This is a nanobody design run against the surface-adhesin protein E-like domain-containing protein from Paraburkholderia; the sequence shown may be one domain of it.

Target sequence: MKKRIVLAMLVASAVAQAAEWQVVSLDATVNSAIEKTMLKRHGSHVLVWERRDYAKLQFTRQGDAYDEALMREDIDCANDTMKFLSMKMTAGGKEVSSVDQETPTMQIQPDSLAYSVERAVCTP

Starting nanobody, numbered straight along the chain: QVQLQESGGGLVQAGGSLRLSCAASGRTSSIDYMGWFRQAPGTEREFVAAINVYYLNTYYADSVKGRFTISIDKAKNTVYLQMNSLKPEDTAVYYCAAIIVDYFFTNYYYWGQGTQVTVSS

Predicted complex (target, then binder):
Amino acid sequence: MKKRIVLAMLVASAVAQAAEWQVVSLDATVNSAIEKTMLKRHGSHVLVWERRDYAKLQFTRQGDAYDEALMREDIDCANDTMKFLSMKMTAGGKEVSSVDQETPTMQIQPDSLAYSVERAVCTP
Amino acid sequence: QVQLQESGGGLVQAGGSLRLSCAASGRTSSIDYMGWFRQAPGTEREFVAAINVYYLNTYYADSVKGRFTISIDKAKNTVYLQMNSLKPEDTAVYYCAAIIVDYFFTNYYYWGQGTQVTVSS
Repeated sequence: MKKRIVLAMLVASAVAQAAEWQVVSLDATVNSAIEKTMLKRHGSHVLVWERRDYAKLQFTRQGDAYDEALMREDIDCANDTMKFLSMKMTAGGKEVSSVDQETPTMQIQPDSLAYSVERAVCTP
Repeated sequence: QVQLQESGGGLVQAGGSLRLSCAASGRTSSIDYMGWFRQAPGTEREFVAAINVYYLNTYYADSVKGRFTISIDKAKNTVYLQMNSLKPEDTAVYYCAAIIVDYFFTNYYYWGQGTQVTVSS
């Protein structure tokens, strides 16, 4: 059974600060959401957490298999570029791989998943 | 740009064996993994097995571990699924997949047309 994006639920006794996930893409291959309470803005850059839930099993080049990823991203709203700062990969609820080394800066392409993230964070 | 052709499906009694083949053609040099998925009526397509085409490490769904073996003949660009100790629950259309790993952490999948496997009691 595929995982669904689940909104954080209020705890009956008290909820003051909970994660707020905004869905930015739903398609047949991947569900993506960004975390809204931890956005950090520095000039034209926005640092954001993205969670992805994949419909199909994903593989790394190193041979890890995963179906969920949590990513830290640096979006440059002025130049339409981004990089991944870190990534945690999960299979069946268990971490199977993580990467702490950031990627090179990459151009955000129109109609890509990264474009959906950029639009969500660059237009407050 | 990648075409996949499955063969070897059919009808087999429970406890029996069957060997599936999948030949890849086209731009095969970019493929990182080849694998098998299956879909029974009224269900979603589920993972069965995969093999890394360079390092040859393998992955299996828990439901098939110890019964199914994936292998590859790199010279023929052909992946095989040896299915032993078959159960009625293994009845499905089996799809070959070719998987390309992407920098944006979204794998690109090519699919075959599928081959029917039916396991009778």

Every structure and every outcome below is computed from a modelled interface; none is measured.

## Round 1: Asn107→Tyr

Computed Asn107→Tyr against the best design so far: strongly negative for predicted binding. Asn107 sits in CDR3. Its backbone hydrogen-bonds to the target's Gln58, and its side chain rests against Gln58 and hydrogen-bonds to the backbone of the target's Phe59. With Tyr107 the model finds no placement it can trust, so the new contacts can't be read. A likely reason is size: tyrosine is much bulkier than the compact amide it replaces. The starting design stays in place.

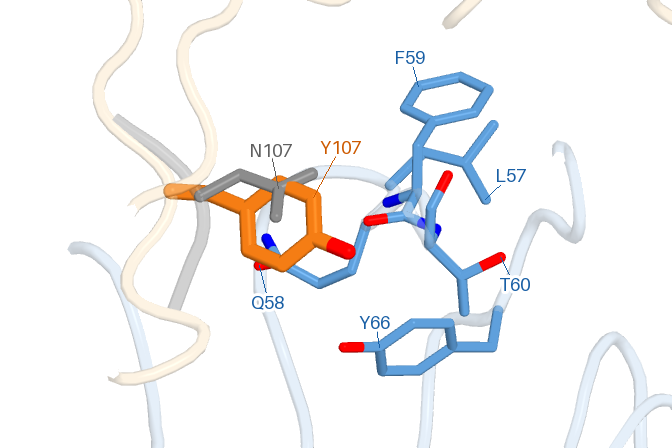
Asn107→Tyr, with the old side chain in gray, the new one in orange and target residues in blue, among them Gln58 and Phe59; the variant is laid onto the earlier design's pose. The close-ups each come from a single predicted structure, whose polar contacts are dashed; some don't hold up in repeat predictions, and the text doesn't count them.

## Round 2: Tyr59→Leu

Tyr59→Leu strengthens predicted binding to the target, by a plain margin. Tyr59, in CDR2, lies against the target's Phe59 and Gly63, and its side chain hydrogen-bonds to the backbone of Gly63. Leu59 keeps only the contact with Phe59. On contacts alone this looks like a loss, so the list doesn't explain the gain. What can be said is that a nonpolar leucine is a natural neighbour for a phenylalanine ring. Leu59 is carried forward.

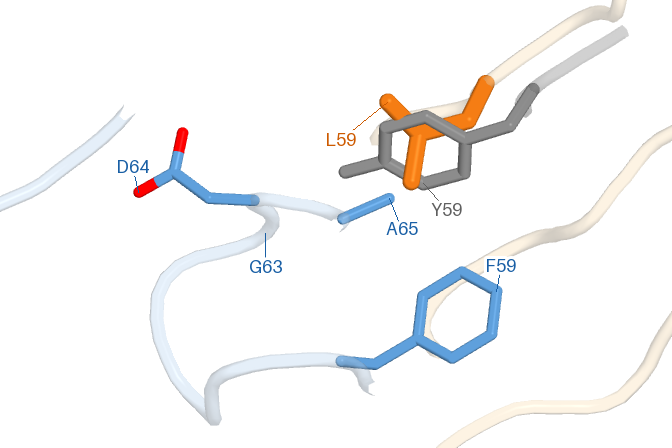
Tyr59→Leu beside the target's Phe59, Gly63, Asp64 and Ala65.

## Round 3: Val101→Tyr + Asn107→Trp

All told, the Val101→Tyr + Asn107→Trp variant is predicted to bind the target much more weakly. Both positions are in CDR3. Val101 lies along the target's Arg61 and hydrogen-bonds to it through its own backbone; Asn107 holds Gln58 and the backbone of Phe59, as before. The model can't settle either new side chain. Two small residues become large aromatic ones, and crowding is a reasonable suspicion, but the pair can't be split. Both substitutions are dropped.

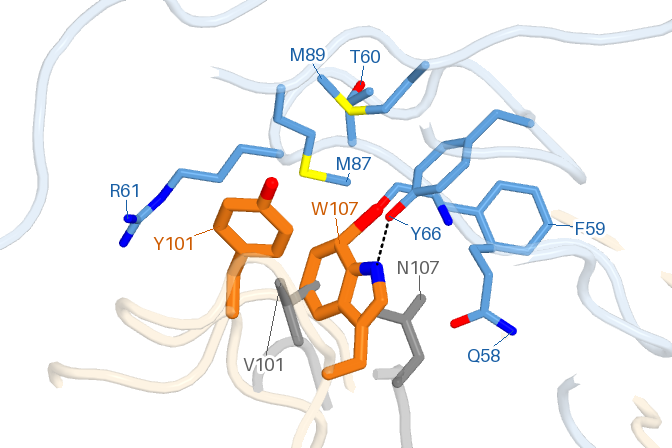
Val101→Tyr and Asn107→Trp, with the target's Gln58, Phe59, Thr60 and Arg61 among the residues drawn.

## Round 4: Asn107→Leu + Tyr109→Trp

In the Asn107→Leu + Tyr109→Trp variant, the modelled bond with the target is far weaker than in the best design so far. Tyr109, near the end of CDR3, lies against the target's Lys56, and its side chain hydrogen-bonds to the backbone of Leu57. Asn107 does its usual work next door. Neither replacement gets a reliable placement. Leucine has no polar group in its side chain, so it can't replace asparagine's side-chain hydrogen bond to Phe59, but tryptophan may be equally to blame. The best design keeps Asn107 and Tyr109.

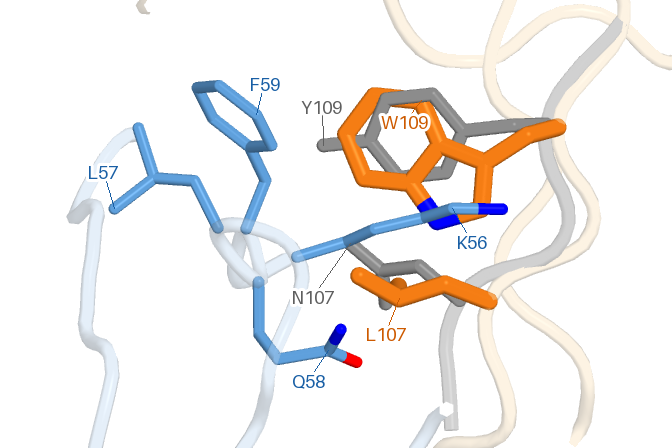
Asn107→Leu and Tyr109→Trp near the target's Lys56, Leu57, Gln58 and Phe59, with the variant laid onto the earlier design's pose.

## Round 5: Thr106→Val + Asn107→His

Thr106→Val + Asn107→His on the target: a probable impairment, and a large one. Thr106, in CDR3, has only slight contact with the target's Arg52 and Gln58, while Asn107 is well engaged. Again the model offers no dependable position for either new residue. Histidine is polar, so polarity alone doesn't seem to stand in for asparagine here, though the valine beside it clouds that reading. The design goes on unchanged.

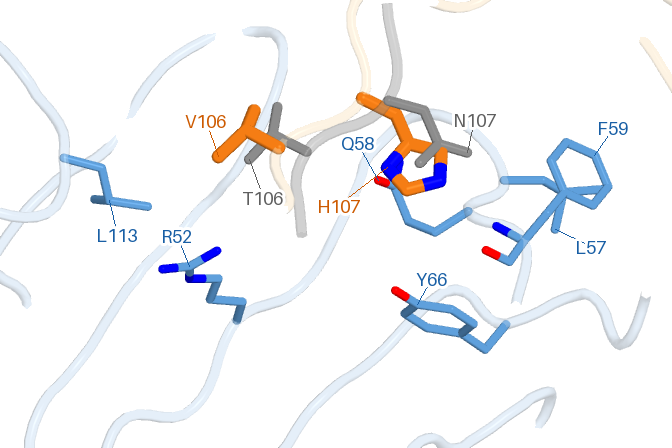
Thr106→Val and Asn107→His, with target residues including Arg52, Leu57, Gln58 and Phe59.

## Round 6: Tyr33→Pro + Tyr55→Phe

Let's talk about Tyr33→Pro + Tyr55→Phe. The pair is predicted to hurt binding to the target badly. Tyr33, in CDR1, lies on the target's Phe59, and its side chain hydrogen-bonds to the backbone of Thr60 and Gly63. Pro33 still touches Phe59 but, having no hydroxyl, can't make those hydrogen bonds. In CDR2, Tyr55 only grazes Arg61, whereas Phe55 gains a contact with Gln62. Elsewhere, Leu59 loses Phe59 and Val101 loses its backbone hydrogen bond to Arg61. The lost bonds at position 33 are a likely cause, not a proven one. Both tyrosines stay.

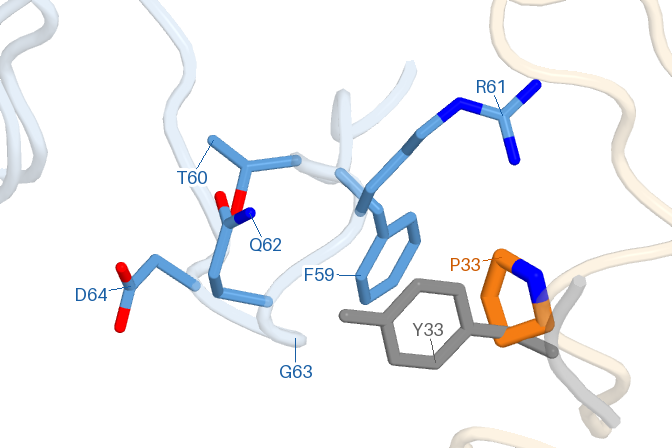
Tyr33→Pro beside the target's Phe59, Thr60, Arg61, Gln62, Gly63 and Asp64.

## Round 7: Phe104→Tyr

Computed Phe104→Tyr against the best design so far: flat for predicted binding. Phe104, in CDR3, reaches the target's Met82, Phe84, Met106 and Ala114, and its backbone hydrogen-bonds to Arg52. Tyr104 keeps the backbone bond but, of those four neighbours, only Met106. The contacts don't show why so much can be given up at no predicted cost. With no gain, Phe104 remains.

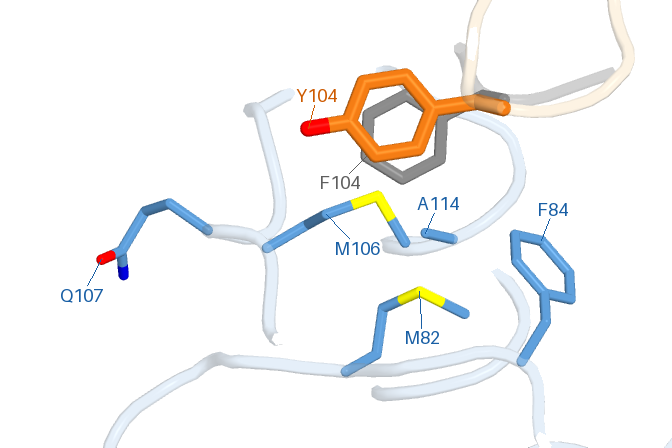
Phe104→Tyr, with the target's Met82, Phe84, Met106, Gln107 and Ala114.

## Round 8: Ile99→Thr

Ile99→Thr weakens predicted binding to the target severely. Ile99, in CDR3, has one listed job, which is to lie against the target's Phe59. The model has no trustworthy placement for Thr99. Threonine is smaller and more polar than isoleucine, so it probably makes a poorer partner for an aromatic ring. This substitution stands alone, so the predicted loss belongs to it. Ile99 stays.

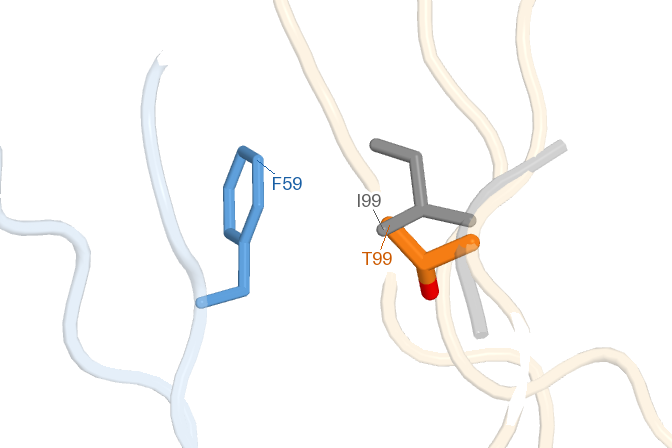
Ile99→Thr beside the target's Phe59, with the variant laid onto the earlier design's pose.

## Round 9: Phe105→Leu + Thr106→His

All told, the Phe105→Leu + Thr106→His variant is predicted to bind the target more weakly, by a plain margin. Phe105, in CDR3, contacts the target's Met71, Phe84 and Met87, and its backbone hydrogen-bonds to Tyr54. Leu105 loses Phe84 but gains a second backbone hydrogen bond, to Arg52. His106 brushes several target residues, Thr29 and Tyr54 among them, without holding any firmly. These changes are mixed and don't account for the drop, nor can it be assigned to either residue. Phe105 and Thr106 are kept.

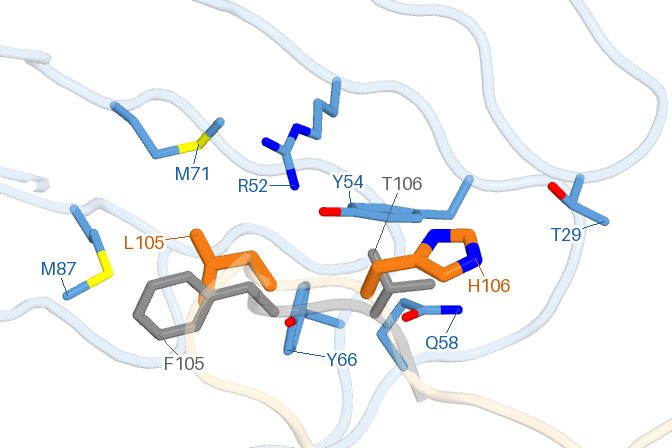
Phe105→Leu and Thr106→His, with the target's Arg52, Tyr54, Gln58, Met71 and Met87 among the residues drawn.

## Round 10: Phe105→Asp

In the Phe105→Asp variant, the predicted bond with the target is about as strong as in the best design so far. That is surprising, because Asp105 gives up Met71, Phe84 and Met87, and its backbone hydrogen bond moves from Tyr54 to Arg52. Other binder residues pick up contacts: Tyr33 with the target's Gly63, and Val101 and Tyr103 with Thr60. These may offset the loss of a large nonpolar side chain. The aspartate is not adopted.

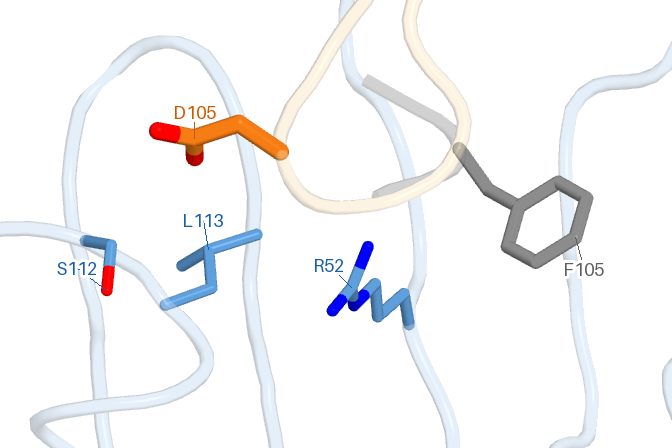
Phe105→Asp near the target's Arg52, Ser112 and Leu113, with the old binder laid onto the new pose.

## Round 11: Asp32→Gln + Phe105→Leu

Asp32→Gln + Phe105→Leu on the target: a probable impairment, plain in size. Asp32, in CDR1, forms a salt bridge with the target's Arg61. Gln32 carries no charge, so the salt bridge goes and only a faint touch remains. Leu105 behaves as it did in round 9, losing Phe84 and adding the backbone bond to Arg52. Tyr33 gains contacts with Thr60 and Gly63, yet the prediction still falls. The missing salt bridge may contribute, but Leu105 came with it. Neither substitution is kept.

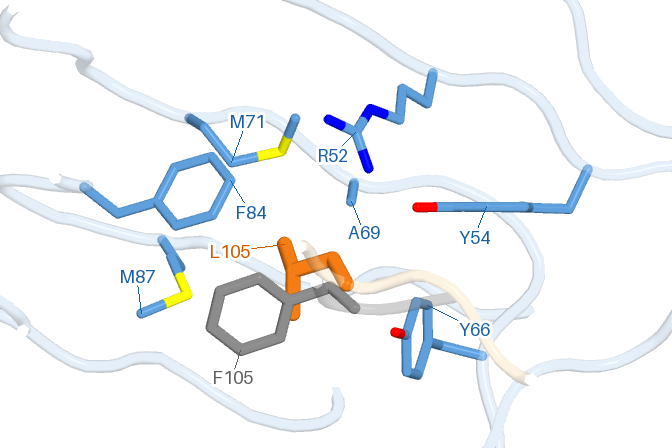
Phe105→Leu, with target residues including Arg52, Tyr54, Met71, Phe84 and Met87.

## Round 12: Tyr103→Ile

Let's talk about Tyr103→Ile. It is predicted to help binding to the target, by a plain margin. Tyr103, in CDR3, merely skims the target's Met106. Ile103 settles against it in a proper contact. Both side chains are nonpolar, which probably suits the pairing. The substitution is made alone, so the predicted gain is its own. Ile103 joins Leu59 in the best design so far.

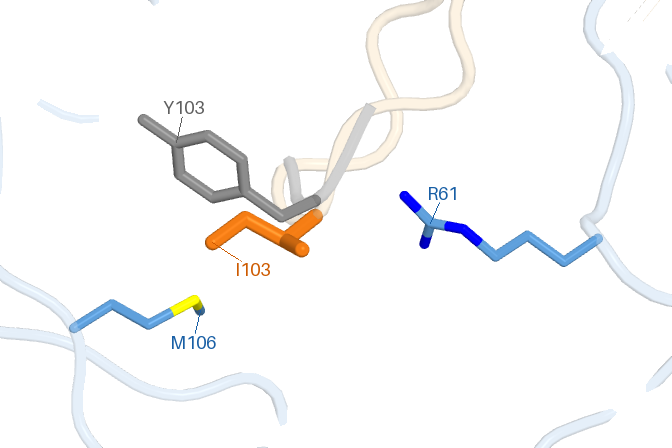
Tyr103→Ile beside the target's Arg61 and Met106.

## Round 13: Phe104→Tyr + Phe105→Tyr

Computed Phe104→Tyr + Phe105→Tyr against the best design so far: positive for predicted binding, by a plain margin. Tyr104 now contacts the target's Phe84, Thr103, Pro104 and Met106, and its side chain hydrogen-bonds to the backbone of Pro104, which phenylalanine could not do. Tyr105 keeps Phe84 and Met87 and adds Met89, Val99 and Thr103, while the backbone bonds that residues 104 and 105 made to Arg52 and Tyr54 disappear.

The rest of the interface shifts too. Tyr33 gains Thr60 and Gly63, and Asn52 hydrogen-bonds through its side chain to the backbone of Arg61. In exchange, Ile103 leaves Met106, Thr106 loses a hydrogen bond to Arg52, and Asn107 loses its backbone bond to Gln58. Tyr104 alone was flat in round 7, in an earlier design, and Tyr105 has not been tried alone, so the credit belongs to the pair. Both are carried forward.

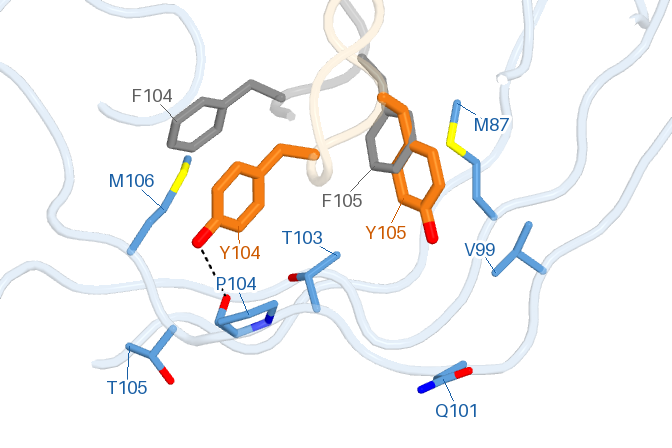
Phe104→Tyr and Phe105→Tyr, with target residues including Met87, Val99, Thr103, Pro104 and Met106.

## Round 14: Leu59→Tyr + Ile103→Tyr

Leu59→Tyr + Ile103→Tyr weakens predicted binding to the target, and by a lot. This restores the starting residue at both positions. Tyr59 contacts the target's Phe59, Gly63 and Ala65 and regains its side-chain hydrogen bond to the backbone of Gly63; Tyr103 rests on Pro104, just as Ile103 did. Meanwhile Tyr33 loses Thr60, Asn52 loses its bond to Arg61, and Tyr55 loses Gln62. Those distant losses may outweigh the local gains. The result agrees with rounds 2 and 12, but doesn't divide the blame. Leu59 and Ile103 stay.

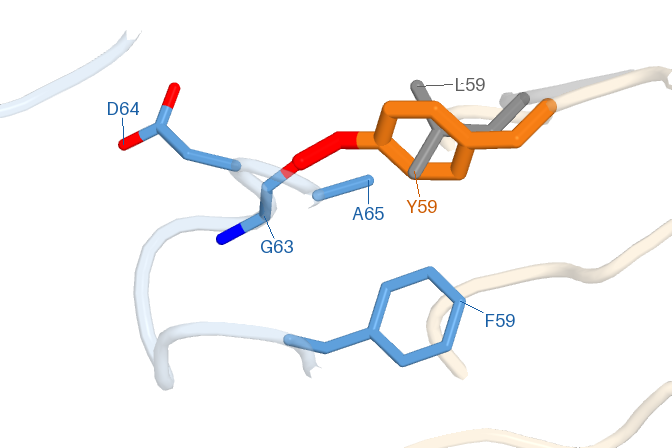
Leu59→Tyr beside the target's Phe59, Gly63, Asp64 and Ala65.

## Round 15: Tyr54→Glu

All told, the Tyr54→Glu variant is predicted to bind the target about equally well. The binder's Tyr54, in CDR2, has no lasting contact with the target, and neither does Glu54. Swapping an aromatic residue for a charged one probably matters little where nothing is being touched. Tyr54 is left as it is.

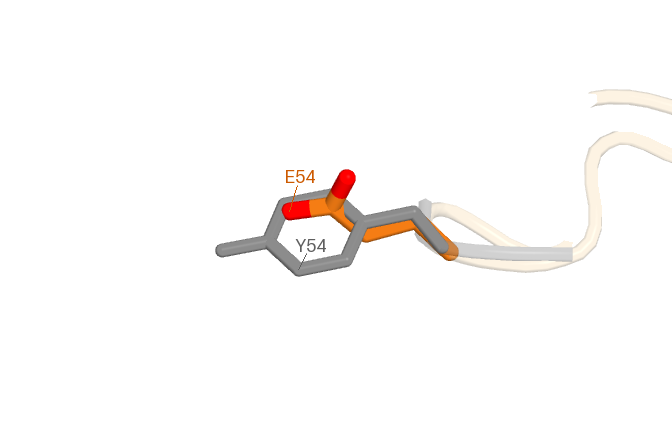
Tyr54→Glu, with no target residue close enough to be drawn.

## Round 16: Tyr109→Met

In the Tyr109→Met variant, the predicted bond with the target is about as strong as in the best design so far. Met109 loses both the contact with Lys56 and the side-chain hydrogen bond to the backbone of Leu57. Elsewhere, Glu44 in the framework forms a salt bridge with the target's Lys56, Asn57 reaches Gly63 and Asn107 reaches Phe59, while Ala50 lets go of Phe59. The new salt bridge, a pairing of opposite charges, may make up for some of the loss. Tyr109 stays.

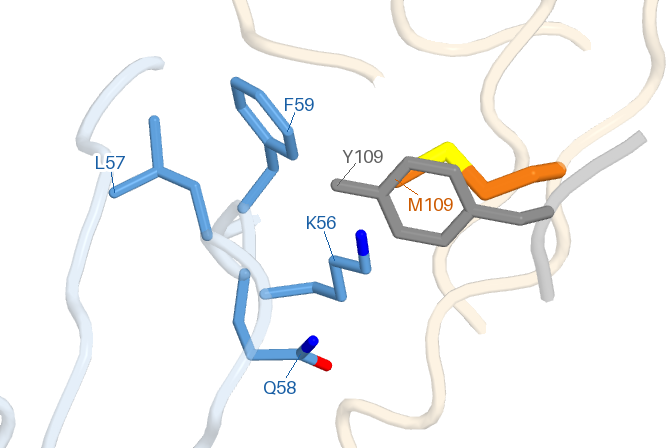
Tyr109→Met near the target's Lys56, Leu57, Gln58 and Phe59.

## Round 17: Tyr109→Trp

Tyr109→Trp on the target: a probable impairment, and a large one. Here tryptophan is tested without a partner, and the model again can't place it with confidence. Since methionine was tolerated at this position, the larger tryptophan is probably too bulky for it. This also means Trp109 could have been enough to sink round 4, which leaves Leu107 without a clean test. Tyr109 is retained.

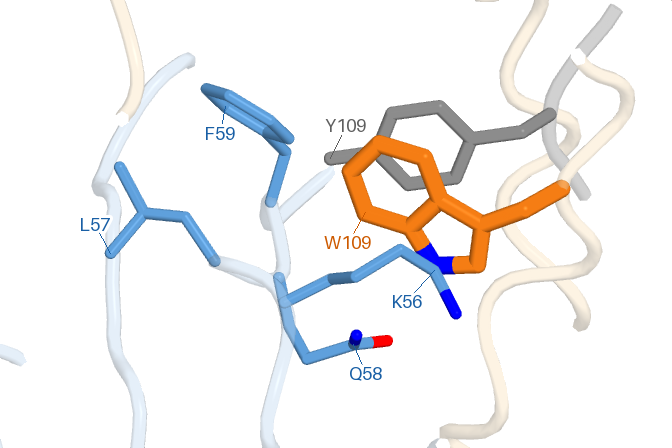
Tyr109→Trp near the target's Lys56, Leu57, Gln58 and Phe59.

## The best design

The best design is the one from round 13, carrying Tyr59→Leu, Tyr103→Ile, Phe104→Tyr and Phe105→Tyr. It is predicted to bind far better than the start.

Final sequence: QVQLQESGGGLVQAGGSLRLSCAASGRTSSIDYMGWFRQAPGTEREFVAAINVYYLNTLYADSVKGRFTISIDKAKNTVYLQMNSLKPEDTAVYYCAAIIVDIYYTNYYYWGQGTQVTVSS

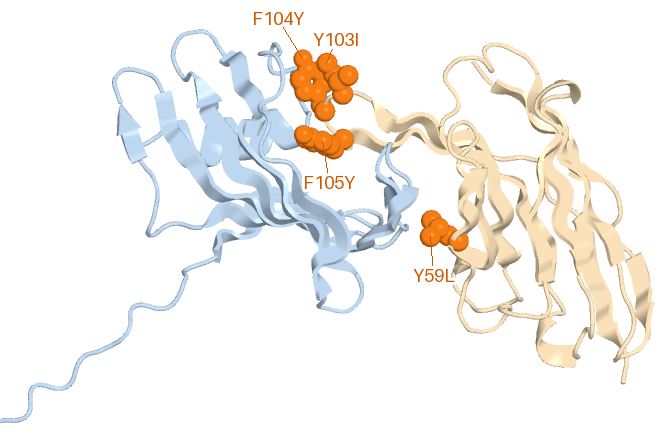
The whole final complex, with the target in pale blue, the binder in pale orange and the side chains that differ from the start as orange spheres.

## What this target wants from a binder

The predictions favor a nonpolar grip on the target's Phe59. Leu59, Ile99, Val101 and Ala50 all touch it, and Ile99 should stay nonpolar, since threonine alone costs a great deal. Tyr33 adds both ring contact and side-chain hydrogen bonds to the backbone of Thr60 and Gly63; proline looks poor there, though it was only tried alongside Phe55.

At position 107, the predictions favor asparagine. Tyrosine fails there alone, and tryptophan, leucine and histidine fail in company. Position 109 suits tyrosine and tolerates methionine, but tryptophan is best avoided.

Around the target's Phe84, Met87, Thr103 and Pro104, the favored choice is a pair of tyrosines at 104 and 105, which combine aromatic surface with a side-chain hydrogen bond to Pro104's backbone. Leucine at 105 appears only in weaker variants, always with a partner, while aspartate was neutral in an earlier design. Isoleucine at 103 is preferred to tyrosine.

Some advice stays tentative. Keeping a negative charge at position 32, near Arg61, is sensible but was never tested alone, and the same goes for keeping Val101 small. Position 54, which touches nothing, offers little to gain or lose.